User: The target is a carrier domain-containing protein from Comamonadaceae.

Target sequence (its residues take no prefix): MPQVRALIASVLRIDPAQVRDEDTSETLQNWDSLSSAMLASEIEIVHDITLDDSEIEQITSVRAVRELLARHGLSM

Starting antibody Fv (heavy chain H: and light chain L:, each numbered sequentially): VH: EVQLVESGGGLVQPGGSLRLSCAASGFTISDFWMSWVRQAPGKGLEWVANIYPVLGAKYYLDSLKGRFTISRDNAKNSLYLQMNSLRAEDTAVYYCARLIVYYRVDGDPWGQGTLVTVSS VL: DIQMTQSPSSLSASVGDRVTITCRASQGIKNYLAWYQQKPGKAPKLLLYAASNLHSGVPSRFSGSGSGTDFTLTISSLQPEDFATYYCQQARSAKFTFGQGTKVEIK

Model: All structures here are modelled, so every binding effect is a prediction rather than a measurement.

User: The first trial is H:F32G, in CDR-H1, where H:Phe32 rests against Arg13. Would it likely compromise the binder's hold?

Model: Unlikely; the hold is predicted to tighten, making this the incumbent. Glycine has no steady contact and L:Arg92 loses its salt bridge to Asp48, but H:Val54 reaches Ala6 and H:Leu55 reaches Gln3. Removing the ring may let the neighboring loop settle closer.

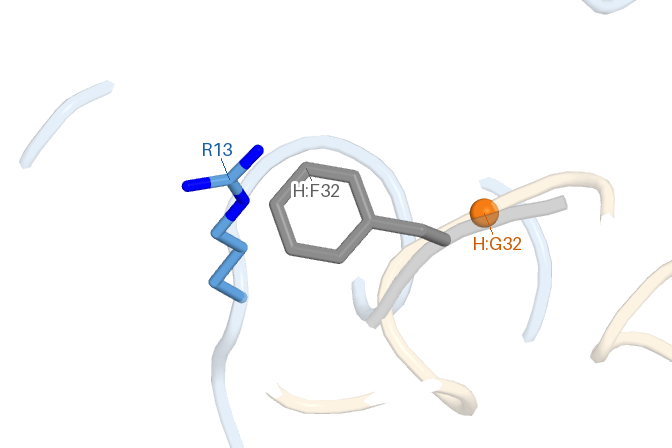
H:F32G near Arg13, with the old side chain gray, the new residue orange and the target blue. These views use one predicted model apiece and draw its polar contacts as dashes; the discussion ignores those that don't recur across predictions.

User: Say we engineer L:F96L into CDR-L3, where L:Phe96 only grazes Ile45. Gain, loss or no real change?

Model: A predicted loss, so phenylalanine stays. The variant yields no reliable pose to explain it, though the ring may support the binder's own loops.

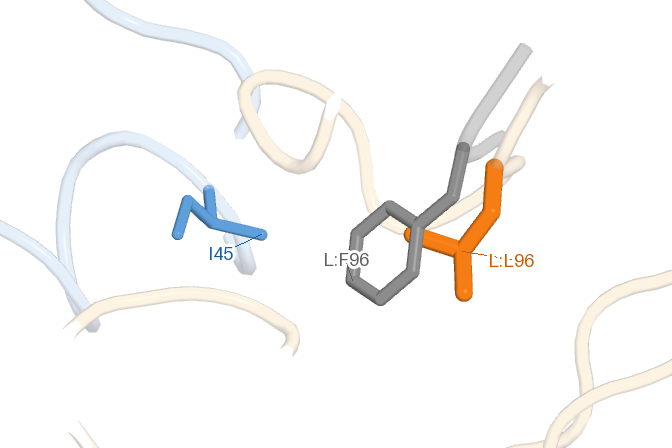
L:F96L near Ile45.

User: H:Asp31 lies against Arg13 and forms a salt bridge with it. Does the H:D31F variant bind less well than the incumbent?

Model: No, it is predicted to bind better and is carried forward. H:Phe31 packs against Arg13 and Ile14, while H:Tyr52 and the H:Gly32 backbone gain hydrogen bonds to Ser10. Covering these greasy side-chain carbons plausibly outweighs an exposed charge pair.

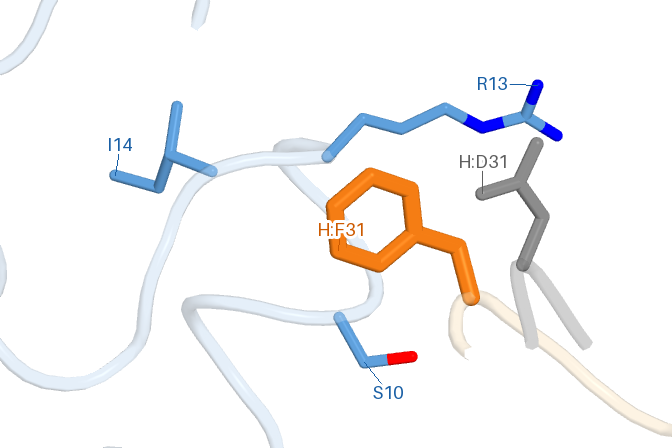
H:D31F with Ser10, Arg13 and Ile14.

User: H:Val105, in CDR-H3, has no steady target contact. Would H:V105W likely weaken the hold?

Model: Unlikely; the modelled hold tightens, and we keep the change. Tryptophan also makes no lasting contact, so it probably acts by reshaping the loop. H:Val101 now meets Ser41, H:Tyr102 meets Leu34, and H:Tyr52 moves its hydrogen bond from Ser10 to Glu42, although L:Tyr32 loses its bond to Ser41.

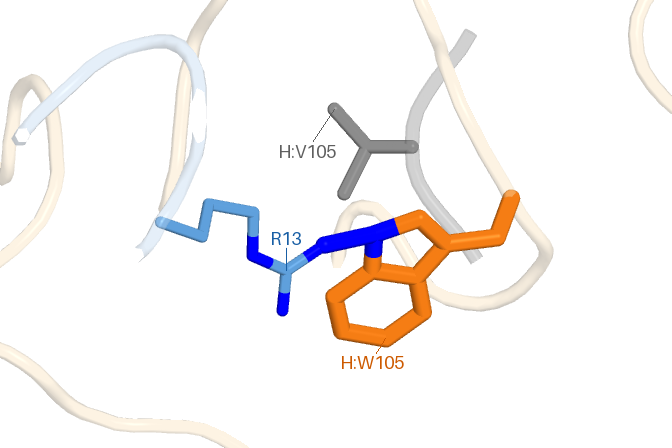
H:V105W near Arg13, with the old binder laid onto the new pose.

User: Suppose we introduce H:V101F, replacing the valine that touches Ser41. Gain, loss or neither?

Model: A loss is expected, so valine stays. The ring reaches both Ser41 and Ile45, but H:Arg104 loses its salt bridge to Asp32 and hydrogen bond to Ser35, and H:Tyr102 leaves Leu34. The bulk seems to displace the rest of the loop.

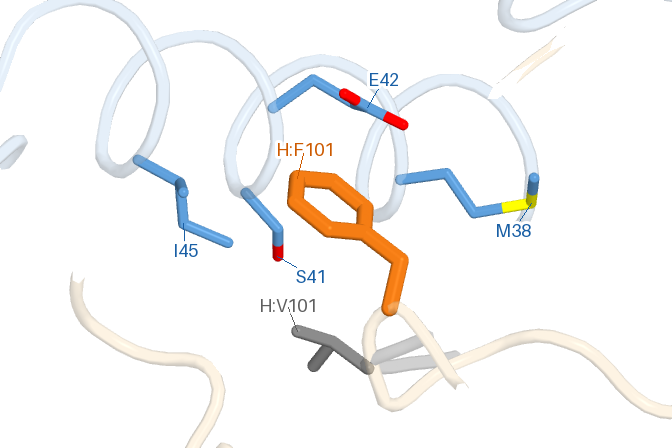
H:V101F with Met38, Ser41, Glu42 and Ile45.

User: Does H:V101A, shortening that same Ser41 contact, bind less well than the incumbent?

Model: No, about as well in the prediction, and the incumbent stands. Alanine has no steady contact, and H:Tyr102 shifts from Leu34, Ala37 and Met38 to hydrogen-bond with Glu42. The valine's own packing appears dispensable.

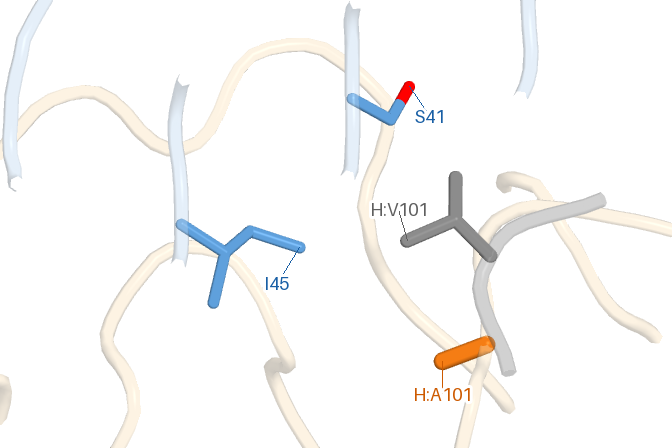
H:V101A near Ser41 and Ile45.

User: Would H:V101T, again at the valine beside Ser41, likely compromise the hold?

Model: Yes, the predicted hold weakens, and the change is dropped. Threonine hydrogen-bonds to Glu42 and touches Ile45, while H:Tyr52 loses its contacts with Glu42. The new hydroxyl may merely displace an existing partner. Together, these variants suggest a small nonpolar residue suits this position.

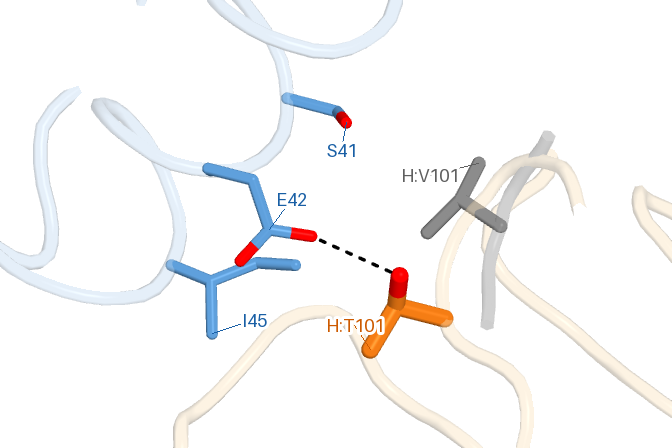
H:V101T with Ser41, Glu42 and Ile45.

User: Next door, H:Ile100 makes no steady contact. Say we engineer H:I100E: gain, loss or no real change?

Model: A predicted gain, giving a new incumbent. H:Glu100 forms a salt bridge with Arg13, though H:Tyr52 loses its hydrogen bond to Glu42. The acid probably helps by restoring the charge partner Arg13 lost at H:31, now alongside the packing from H:Phe31.

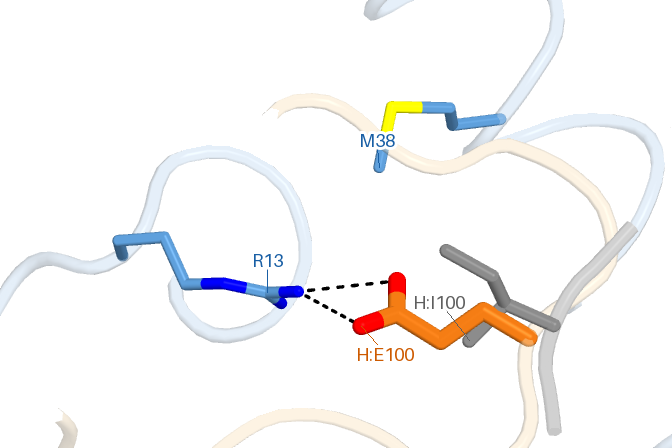
H:I100E with Arg13 and Met38.

User: In CDR-H2, H:Tyr52 sits against Leu7, Glu42 and Val46. Does H:Y52E bind less well than the incumbent?

Model: No, it is modelled to bind about as well, so tyrosine stays. Glutamate lands near the like charge of Glu42, but H:Trp33 and H:Pro53 gain packing there, and the backbone bond to Ser10 passes from H:Gly32 to H:Phe31. These adjustments may offset the repulsion and the missing ring.

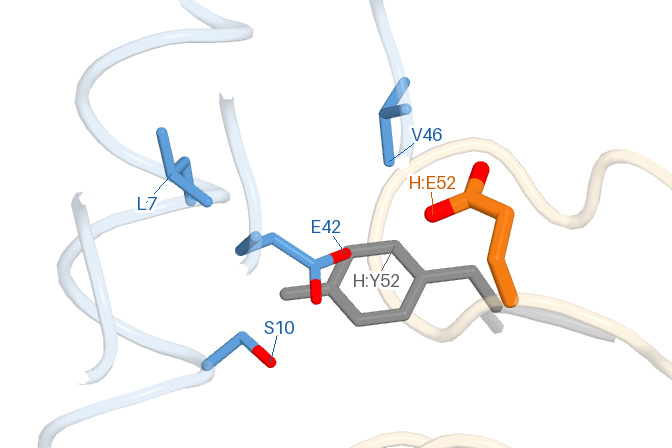
H:Y52E with Leu7, Ser10, Glu42 and Val46.

User: H:Phe31 now covers Ser10, Arg13 and Ile14. Would H:F31M likely loosen the hold?

Model: Unlikely; the predicted hold is about the same, and the incumbent remains. Methionine gives up Ile14 but packs against Arg13 and hydrogen-bonds to Ser10 through its backbone. A sizeable nonpolar side chain seems sufficient, aromatic or not.

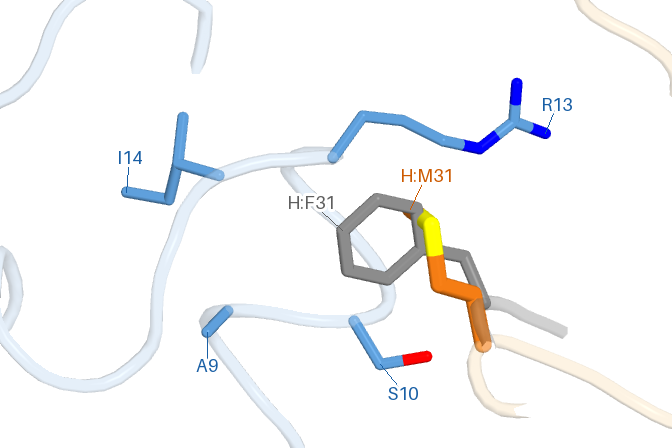
H:F31M with Ala9, Ser10, Arg13 and Ile14.

User: Say we make H:Y52L, replacing the tyrosine on Leu7, Glu42 and Val46. Gain, loss or neither?

Model: A computed loss, so it is set aside. Leucine only brushes Val46, and the hydrogen bonds from H:Gly32 to Ser10 and H:Trp33 to Glu42 disappear. Since glutamate was tolerated, the trouble may be these broken neighboring bonds more than the missing ring.

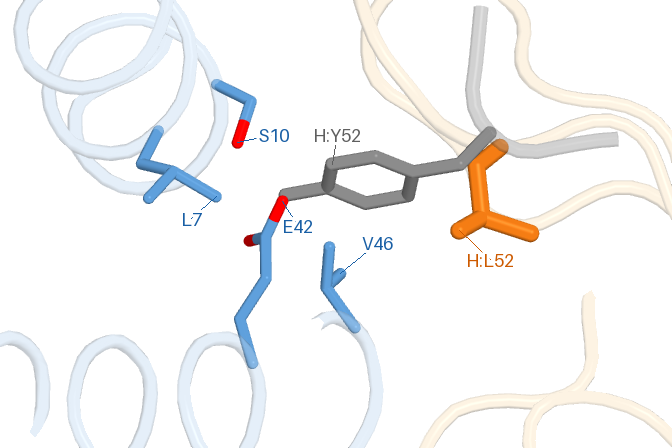
H:Y52L with Leu7, Ser10, Glu42 and Val46.

User: L:Arg92, in CDR-L3, packs against Glu44 and hydrogen-bonds to Thr50 and the backbones of Glu44 and Ile49. Does L:R92I bind less well than the incumbent?

Model: Yes, far less well by prediction, so arginine stays. Isoleucine scarcely reaches Ile45 and cannot supply those bonds. Across the interface, H:Glu100 also loses its salt bridge to Arg13, suggesting that the long, hydrogen-donating arginine anchors the whole pose.

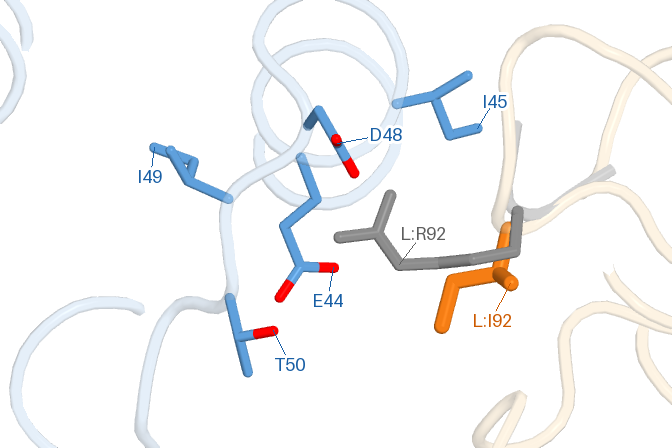
L:R92I with Glu44, Ile45, Asp48, Ile49 and Thr50.

User: H:Trp33 hydrogen-bonds to Glu42 and lies over Ile45 and Val46. Would H:W33V likely compromise the hold?

Model: Yes, a weaker hold is expected, and tryptophan is retained. Valine makes no steady contact, and the H:Gly32 bond to Ser10 goes too, although H:Tyr52 shifts onto Ile45. Valine probably cannot replace the indole's combination of broad nonpolar surface and hydrogen donor.

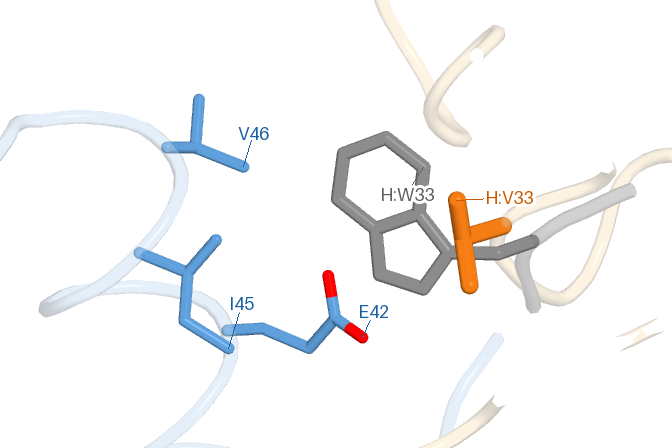
H:W33V with Glu42, Ile45 and Val46.

User: H:Tyr59, in CDR-H2, just skims Val46. If we engineer H:Y59F, is that a gain, a loss or no real change?

Model: No real change is predicted, so the incumbent stands. Phenylalanine skims Val46 likewise, suggesting the hydroxyl adds little. H:Phe31 slips off Ile14 and H:Glu100 nears Glu42 without evident cost.

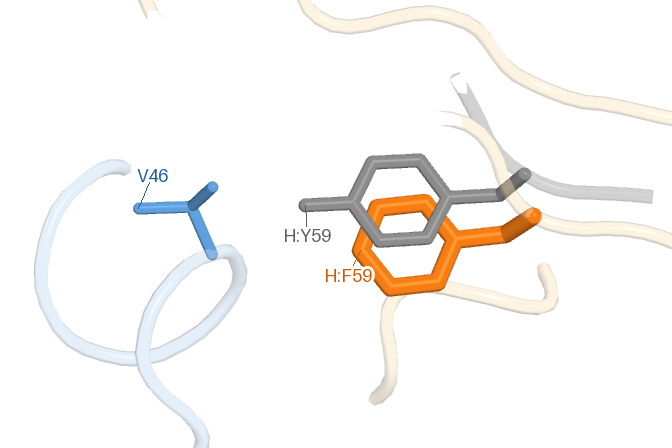
H:Y59F near Val46.

User: H:Val54 touches Ala6 and Ser10. Does the H:V54I variant bind less well than the incumbent?

Model: No, about equally in the model, and valine is kept. Isoleucine preserves those contacts and reaches Pro16, but this extra packing is probably too peripheral to matter.

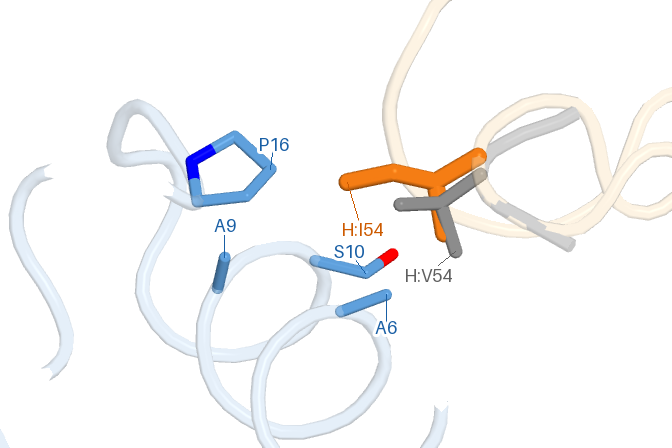
H:V54I with Ala6, Ala9, Ser10 and Pro16.

User: Which design is best overall?

Model: The one combining H:F32G, H:D31F, H:V105W and H:I100E. It is predicted to bind far better than the start, with a confidently modelled interface.

Final sequence: VH: EVQLVESGGGLVQPGGSLRLSCAASGFTISFGWMSWVRQAPGKGLEWVANIYPVLGAKYYLDSLKGRFTISRDNAKNSLYLQMNSLRAEDTAVYYCARLEVYYRWDGDPWGQGTLVTVSS VL: DIQMTQSPSSLSASVGDRVTITCRASQGIKNYLAWYQQKPGKAPKLLLYAASNLHSGVPSRFSGSGSGTDFTLTISSLQPEDFATYYCQQARSAKFTFGQGTKVEIK

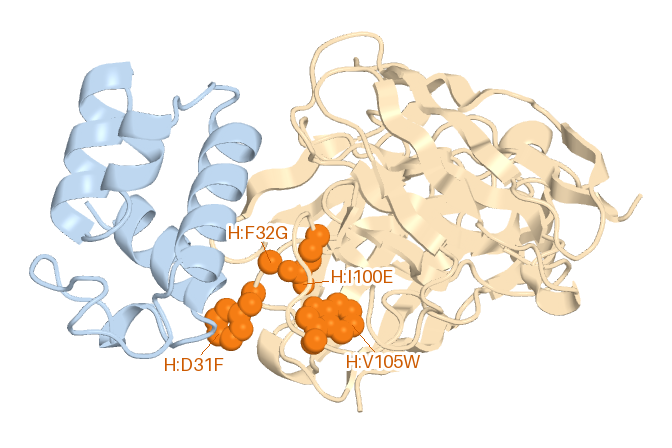
The whole final complex, with the target pale blue, the binder pale orange and side chains that differ from the start as orange spheres.

User: What does this target want from a binder?

Model: The predictions favor arginine at L:92, bonding to Thr50 and the backbones of Glu44 and Ile49, and tryptophan at H:33, bonding to Glu42 while covering Ile45 and Val46. Around Arg13, they favor a large nonpolar residue at H:31, an acid at H:100 and glycine at H:32, whose backbone meets Ser10. H:Trp105 and L:Phe96 seem to help indirectly.

H:Arg104 pairs with Asp32, H:Tyr102 covers Leu34, Ala37 and Met38, and L:Lys30 and L:Tyr32 engage Glu44, though no trial changes these residues. H:54 and H:59 tolerate conservative swaps, and H:52 accepts tyrosine or glutamate.

The predictions argue against shorter aliphatic replacements at L:92, H:33, H:52 and L:96, and against a ring or hydroxyl at H:101, where valine or alanine fits. A new contact appears useful only when it costs less elsewhere than it adds.